Designing a minibinder against an ImmA/IrrE family metallo-endopeptidase

The target is an ImmA/IrrE family metallo-endopeptidase from Arthrobacter.

Target sequence: MKLDKIAADLGVSVREGPVPTGWWGAYDWRDHSITLVPGLAPIQYKHVFAHELGHAFYRHVGTSHRMEEQASIWAAHQLIDTPAFLEAAFGADTHIGIAAILEVMPADVETYLGSMDDRIFEQLMEVMSTIKSC

Its site includes a strand edge beside Trp23 and Trp24, the acidic residues Glu69 and Glu110, and a hydrophobic surface with Phe85, Leu113, Met116, Phe121 and Met128. The binder has 92 residues, with an N-terminal loop and two helices.

Starting sequence: YRPPDEEEEEEEEEKERLLDLIFKFLKAIREALRKIREVAKEVKAAENNNNPQRREELEEELEELAEILEVLMRMLVRAARELRRVIREEAQ

In silico complex, binder last:
């Protein structure tokens, strides 16, 4: 649902169909389209769809390690919001456990963790500031 | 998108160590926040009982906990940056 709205807002067309052997999805900048391989499990589908939407969001042309990383980070942050992550992290002790609670792939949690920045620091400090000023 | 192949054992071990470290910091942050909430309740009680000396002692404890929390958060962000570096190297 959320990802379908993002696709509509970006004007990217989405279809299921063949992709190169070993791939799960592809973004084609030439016609602004996403192709997803059929038969993916729901969590895999969400993961790869969000990744290709990252390419669409940035209007990536061609391929590079930088663009793949950028799309993966963008996707992880669409699939995982910070309040839900913090709540799940207080209930589970592993990234695999957190991924299960959030219904995302473990790789999404790894990417989210590796791309955490000062925004999570500011959110945690906001909670602490509220307590301290009491 | 192409799913990653099985990772090299050495890269997987480094990533696992960083994830373990990150979760140790997250657990410590959770405990600091729990303690902060507990002490904050005691500050409120000291105010309600007109006990300004106790309130001041508790506020000093909150300041110490806030300093600990800030250090933990900085260490968390640092560990996260190292994890990102390892993930980048896996992609190459």
């Amino acid at each position: 649902m959320k990802l379908d709205k993002i696709a509509a807002d970006l004007g990217v067309s989405v279809r299921e169909g063949p992709v190169p052997t070993g791939w799960w999805g592809a973004y084609d900048w030439r016609d602004h389209s996403i192709t997803l391989v059929p038969g993916l499990a729901p969590i895999q589908y969400k993961h790869v769809f969000a990744h290709e939407l990252g390419h669409a969001f940035y209007r990536h042309v061609g391929t590079s390690h930088r663009m793949e990383e950028q799309a993966s980070i963008w996707a992880a942050h669409q699939l995982i919001d910070t309040p839900a992550f913090l709540e799940a992290a207080f209930g589970a002790d592993t990234h695999i456990g957190i991924a299960a609670i959030l219904e995302v792939m473990p790789a999404d949690v790894e990417t989210y963790l590796g791309s955490m920045d000062d925004r999570i620091f500011e959110q945690l400090m906001e909670v602490m500031s509220t307590i301290k000023s009491c | 998108y192409r799913p990653p192949d099985e990772e090299e054992e050495e890269e997987e071990e480094e990533k696992e160590r960083l994830l373990d470290l990150i979760f140790k910091f997250l657990k410590a942050i959770r405990e600091a926040l729990r303690k902060i909430r507990e002490v904050a309740k005691e500050v409120k009680a000291a105010e309600n009982n007109n006990n300004p000396q106790r309130r001041e002692e508790l506020e000093e404890e909150l300041e110490e906990l806030a300093e600990i929390l800030e250090v933990l958060m900085r260490m968390l962000v640092r560990a996260a940056r190292e994890l990102r570096r390892v993930i980048r190297e896996e992609a190459q």

Every structure and binding outcome here comes from computation rather than experiment. Each design makes two edits to the working design, the best binder so far.

1. Q: What happens with Leu26 to Glu in helix 1 and Arg88 to Lys in helix 2? The leucine rests against target Phe85, and the arginine forms a salt bridge with target Glu69. A: The edits are predicted to destabilize the complex greatly. No reliable binding mode emerges, plausibly because a carboxylate is costly to bury beside an aromatic ring.

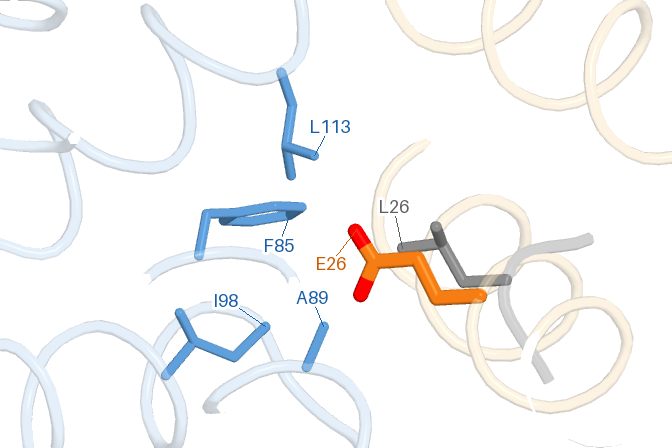
Leu26 to Glu, overlaid on the earlier pose near target Phe85, with the old side chain gray, the new one orange and target residues blue. These views use one predicted model apiece and draw its polar contacts as dashes; a bond that most other predictions lack is treated as absent in the text.

2. Q: What about Leu33 to Asn in helix 1, with Arg88 to Asn? The leucine grazes target Leu124, while the arginine pairs with target Glu69. A: The modelled interaction gets much weaker. The binder's placement becomes uncertain, and losing either the hydrophobic side chain or the charge could be responsible.

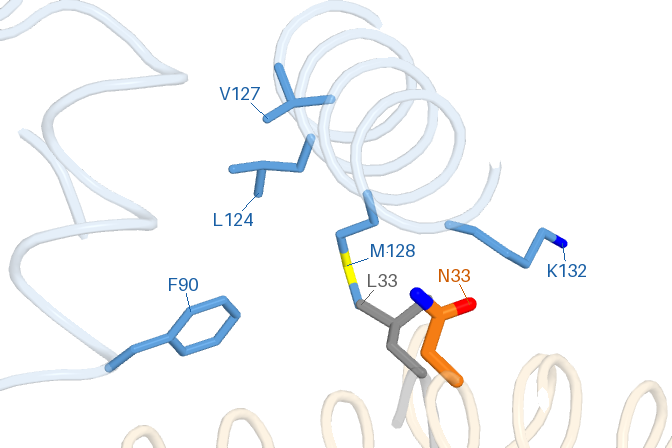
Leu33 to Asn near target Leu124 and Met128.

3. Q: How do Arg30 to Gly in helix 1 and Val77 to Met in helix 2 fare? The arginine hydrogen-bonds to the backbone of target Phe90; the valine hardly reaches target Asp117 and Asp118. A: This binder is predicted to bind more tightly and becomes the working design. The longer methionine lies against target Met116, Asp117 and Phe121, which may outweigh the lost bond, and binder Lys27 now contacts target Phe90.

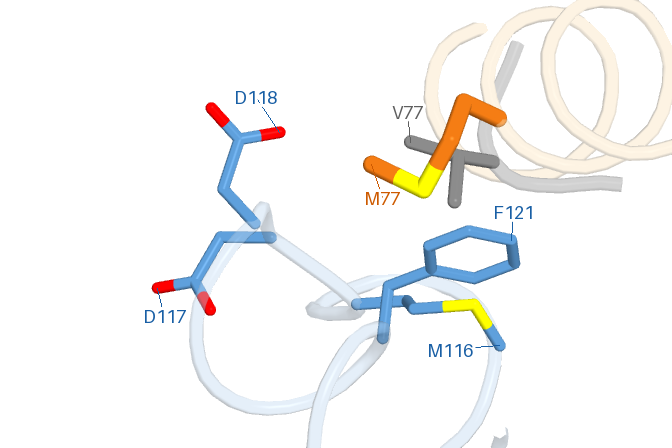
Val77 to Met near target Met116, Asp117 and Phe121.

4. Q: What follows from Pro3 to Asp and Gln92 to Arg, at opposite ends of the binder? The proline sits on target Trp23 and Trp24, the glutamine on target His65. A: The pair is computed to be very unfavorable. The aspartate finds no lasting partner, the arginine only brushes the histidine, and binder Tyr1 and Arg2 lose contacts. Proline's rigid ring may help position this loop.

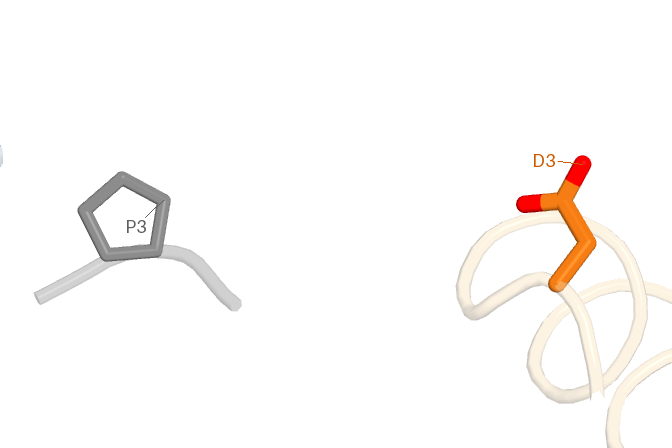
Pro3 to Asp, with the old binder overlaid on the new pose.

5. Q: What do Glu16 to His in helix 1 and Arg84 to His in helix 2 do? The glutamate skims target His95; the arginine forms a salt bridge with target Glu69 and touches target Gly114. A: Predicted binding is far weaker. With no dependable pose, there are no contacts to explain why.

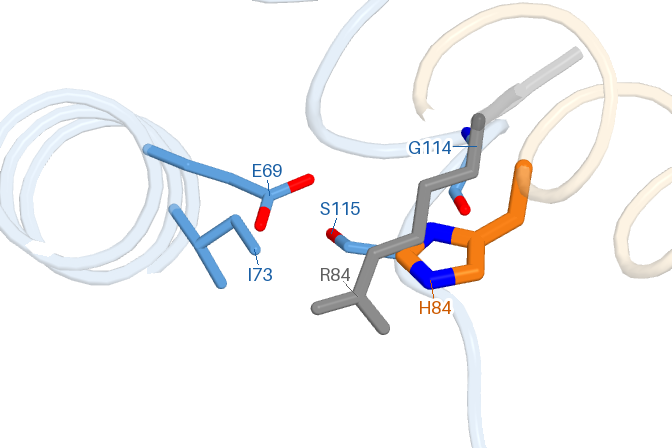
Arg84 to His near target Glu69 and Gly114.

6. Q: What comes of Phe23 to Met in helix 1, with Arg88 to Val? The ring nestles among target Thr94, His95, Ile98 and Leu113, and the arginine pairs with target Glu69. A: The modelled interaction gets weaker. Methionine meets target Asp93, Thr94 and Ile98, while valine scarcely reaches the glutamate. The lost salt bridge is a likely contributor.

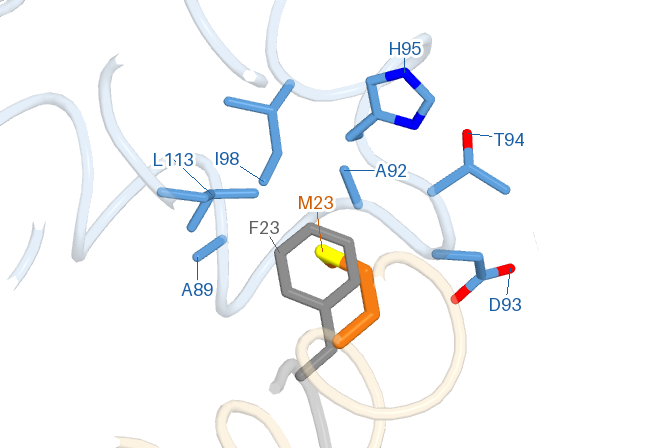
Phe23 to Met near target Thr94, His95 and Ile98.

7. Q: How about Tyr1 to Val in the loop and Arg37 to Asp in helix 1? The tyrosine makes backbone hydrogen bonds with target Trp24, Gly25 and Glu52 and lies against target His47, Val48 and His51. The arginine lightly touches the target around Ser129. A: These edits are predicted to destabilize the complex severely. The binder's first three residues lose their contacts, suggesting that the tyrosine anchors the loop.

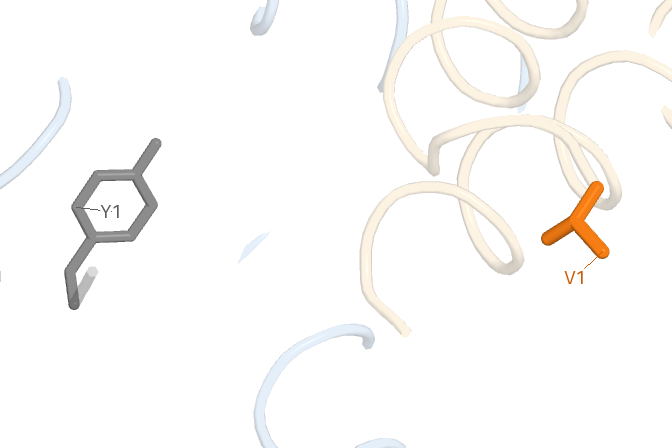
Tyr1 to Val, with the old binder overlaid on the new pose.

8. Q: What is the effect of Ile29 to Met in helix 1, with Arg88 to Tyr? The isoleucine contacts target Met125 and Met128, the arginine target Glu69. A: The design is predicted to bind more weakly. Methionine adds target Phe121 and tyrosine hydrogen-bonds to target Thr111, but the salt bridge disappears and binder Glu89 sits near target Glu69. Charge repulsion may outweigh the added packing.

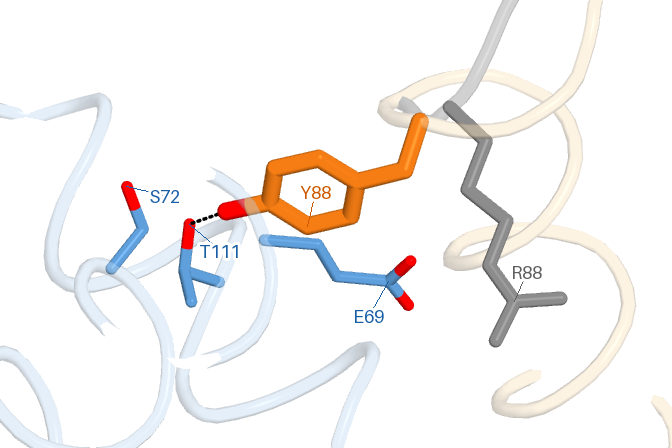
Arg88 to Tyr near target Glu69, Ser72 and Thr111.

9. Q: What happens with Leu33 to Ala and, in helix 2, Leu83 to Tyr? The first leucine now rests on target Met125 and Met128, the second on target Leu113 and Gly114. A: The combination is computed to be highly unfavorable. No trustworthy pose results; alanine may be too small to pack, or tyrosine too bulky to fit.

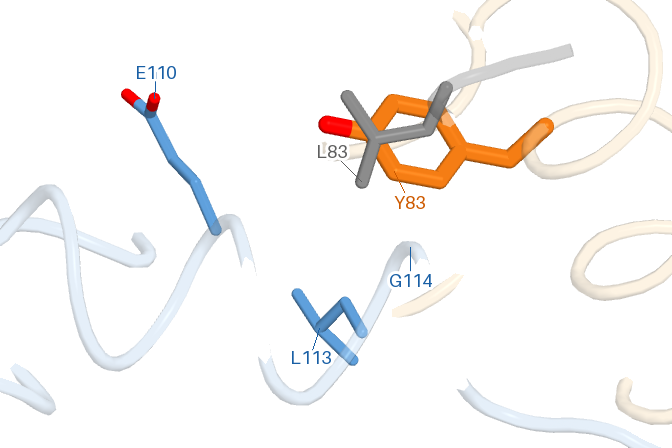
Leu83 to Tyr near target Leu113 and Gly114.

10. Q: How does Arg2 to Lys fare alongside Arg84 to His? The loop arginine lies on target Trp23, and the helical one pairs with target Glu69. A: The modelled interaction gets far weaker. Lysine keeps the tryptophan contact and histidine hydrogen-bonds to the glutamate, though binder Lys27, Met77 and Arg88 lose some packing. These shifts do not clearly explain so large a drop.

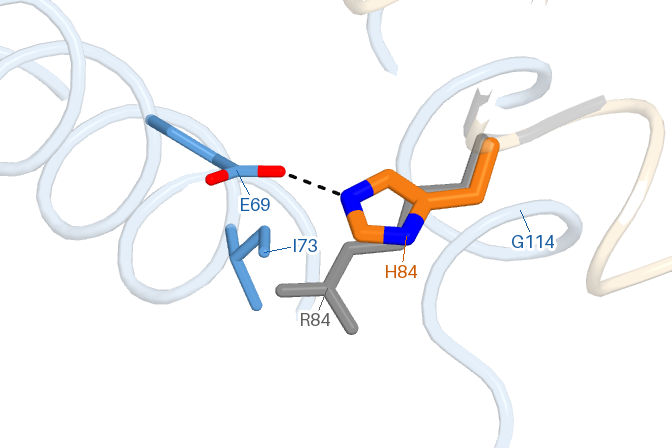
Arg84 to His near target Glu69, Ile73 and Gly114.

11. Q: What do Leu76 to Phe and Ala80 to Ser, a turn apart in helix 2, do? The leucine contacts target Met116 and Phe121; the alanine grazes target Leu113, Gly114 and Met116. A: They are predicted to stabilize the complex, and both enter the working design. Phenylalanine keeps the same partners, while serine hydrogen-bonds to the backbone of target Leu113 and Met116. A small hydroxyl probably suits this close approach, and the ring may bury more surface.

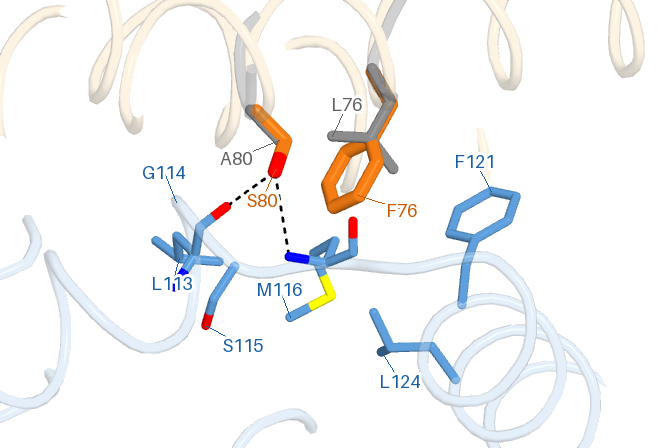
Ala80 to Ser and Leu76 to Phe near target Leu113, Met116 and Phe121.

12. Q: What about Phe23 to Leu, with Met73 to Gly in helix 2? The ring touches target Thr94, His95, Ile98 and Leu113, and the methionine touches target Phe121 and Met125. A: The modelled interaction gets stronger, making this the working design. Leucine keeps those partners except the histidine, glycine makes little contact, and binder Ile29 shifts onto target Phe121. Smaller side chains may let the helices settle differently, but the contacts offer no clear reason.

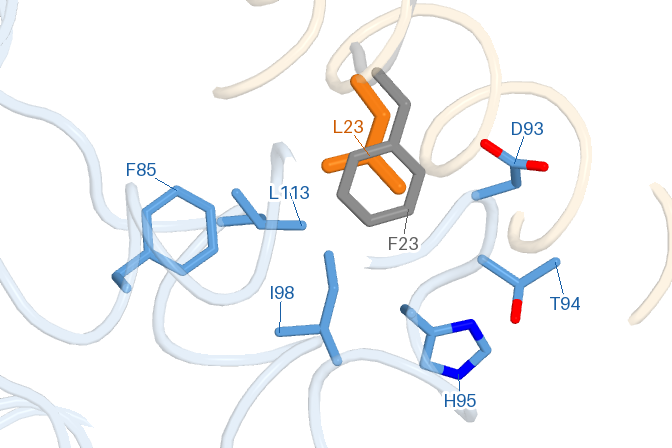
Phe23 to Leu near target Thr94, Ile98 and Leu113.

13. Q: What follows from Arg84 to His and Ile87 to Leu, both in helix 2? The arginine pairs with target Glu69, and the isoleucine leans on target Glu110. A: Predicted binding is about the same, so the working design stays. Histidine hydrogen-bonds to target Glu69, perhaps compensating for the salt bridge, and leucine preserves the packing.

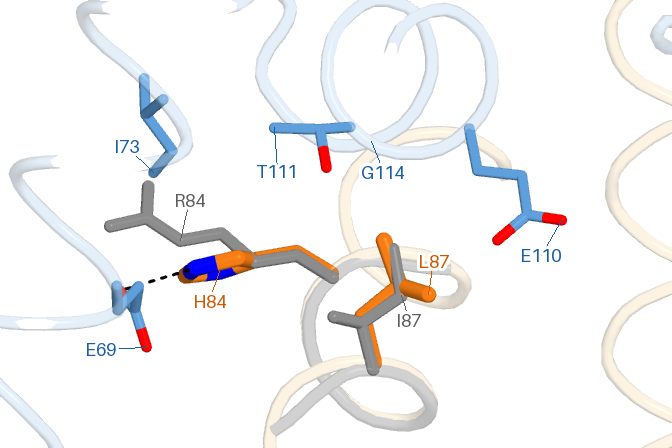
Arg84 to His and Ile87 to Leu near target Glu69 and Glu110.

14. Q: And Leu33 to Val with Arg84 to His? The leucine spans target Met125 and Met128, while the arginine engages target Glu69. A: The modelled interaction is essentially unchanged, and neither edit is kept. Valine retains target Met128 while binder Ile29 picks up target Met125, which may keep the patch covered. Histidine again supplies a hydrogen bond.

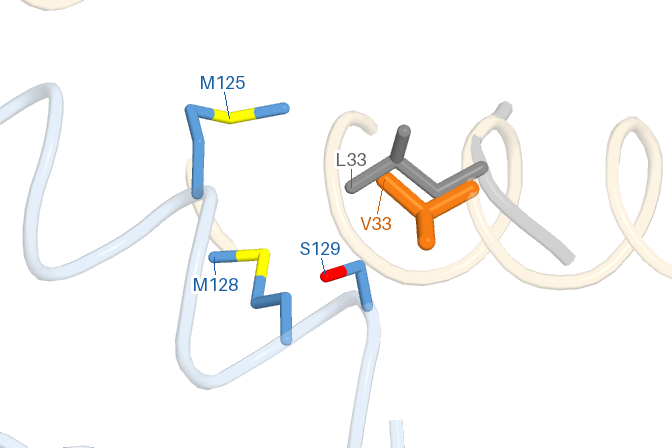
Leu33 to Val near target Met125 and Met128.

15. Q: What if Lys27 to His, in helix 1, accompanies Arg84 to His? The lysine lies on target Phe90, and the two old residues form salt bridges with target Asp93 and Glu69, respectively. A: The edits are computed to be roughly neutral and are not adopted. Hydrogen bonds to the target's Ala89 backbone and Glu69 may stand in for the bridges.

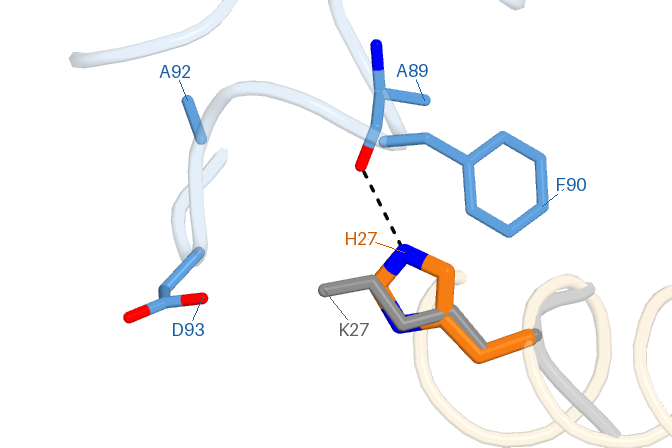
Lys27 to His near target Ala89, Phe90 and Asp93.

16. Q: How do Arg2 to Ile and Phe76 to Leu fare? The arginine rests on target Trp23, the ring on target Met116, Phe121 and Leu124. A: This binder is predicted to bind more weakly. Isoleucine makes no stable contact, binder Tyr1 loses its backbone pairing, and leucine falls short of target Leu124. Either edit could be responsible.

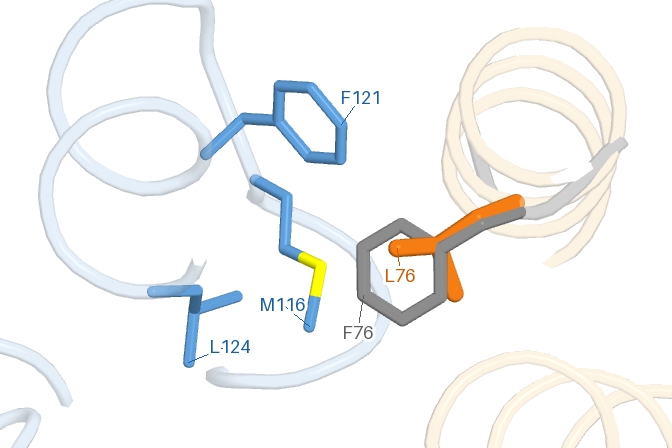
Phe76 to Leu near target Met116, Phe121 and Leu124.

17. Q: What comes of Arg2 to Glu and Ile29 to Lys? The arginine touches target Trp23, the isoleucine target Phe121 and Met128. A: The pair is computed to be unfavorable. Glutamate stays on the tryptophan, while lysine meets target Phe121 and Met125, and binder Leu33 and Leu69 lose that methionine. A charge probably disturbs this hydrophobic cluster.

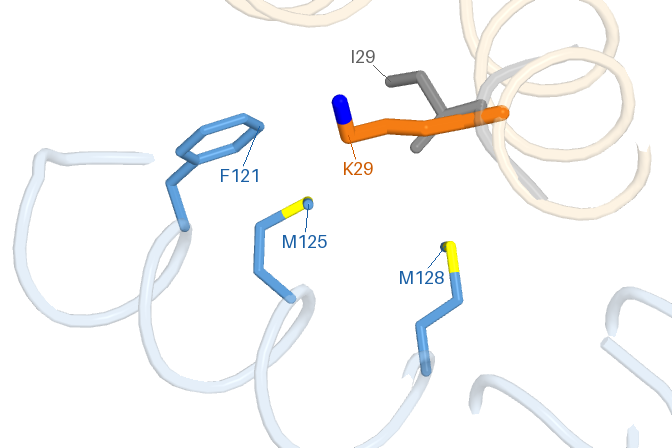
Ile29 to Lys near target Phe121, Met125 and Met128.

18. Q: What happens with Asn51 to Asp and Ile87 to Leu? The asparagine, between the helices, has no regular target partner; the isoleucine touches target Glu110. A: Predicted binding hardly changes, and the working design stands. Aspartate remains off the interface and leucine keeps the contact, which likely explains the indifference.

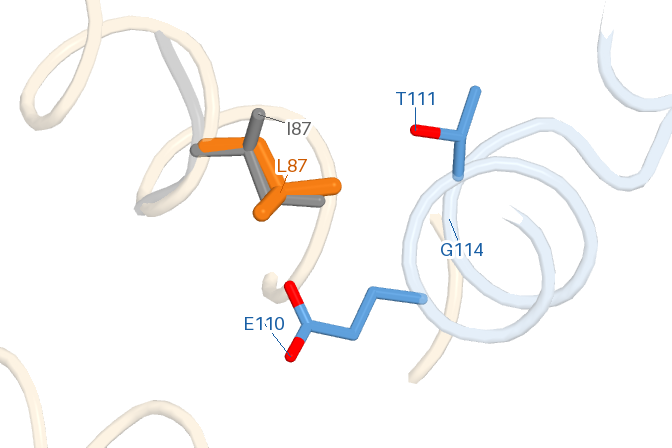
Ile87 to Leu near target Glu110 and Thr111.

The best overall is design 12, predicted to bind far more tightly than the start. It carries Phe23 to Leu, Arg30 to Gly, Met73 to Gly, Leu76 to Phe, Val77 to Met and Ala80 to Ser.

Final sequence: YRPPDEEEEEEEEEKERLLDLILKFLKAIGEALRKIREVAKEVKAAENNNNPQRREELEEELEELAEILEVLGRMFMRASRELRRVIREEAQ

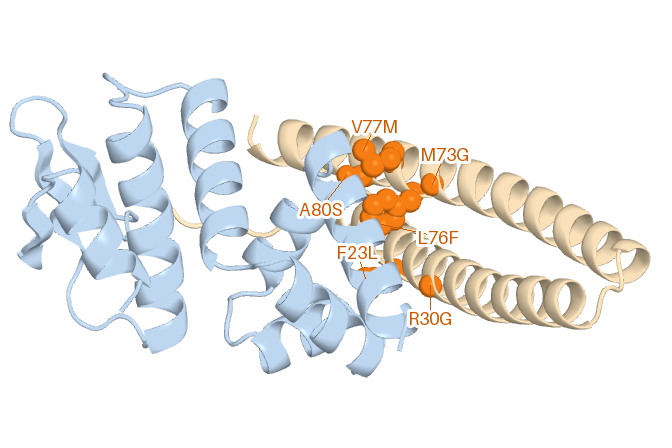
The final complex, with the target pale blue, the binder pale orange and side chains that differ from the start as orange spheres.

Because edits come in pairs, preferences at single positions are inferences. The predictions favor a binder loop of Tyr1, Arg2 and Pro3 against the target's tryptophans and strand edge. Over the target's hydrophobic surface, they favor aliphatic side chains at binder positions 23, 26, 29, 33 and 83, larger nonpolar ones at 76 and 77, and a small hydrogen-bonding serine at 80. Glycine is accommodated at 30 and 73. Opposite target Glu69, they favor binder Arg88, while histidine at binder position 84 is tolerated only in designs built on the final sequence. They disfavor charges at binder positions 26 and 29, removing the Arg88 salt bridge, and disturbing the N-terminal loop.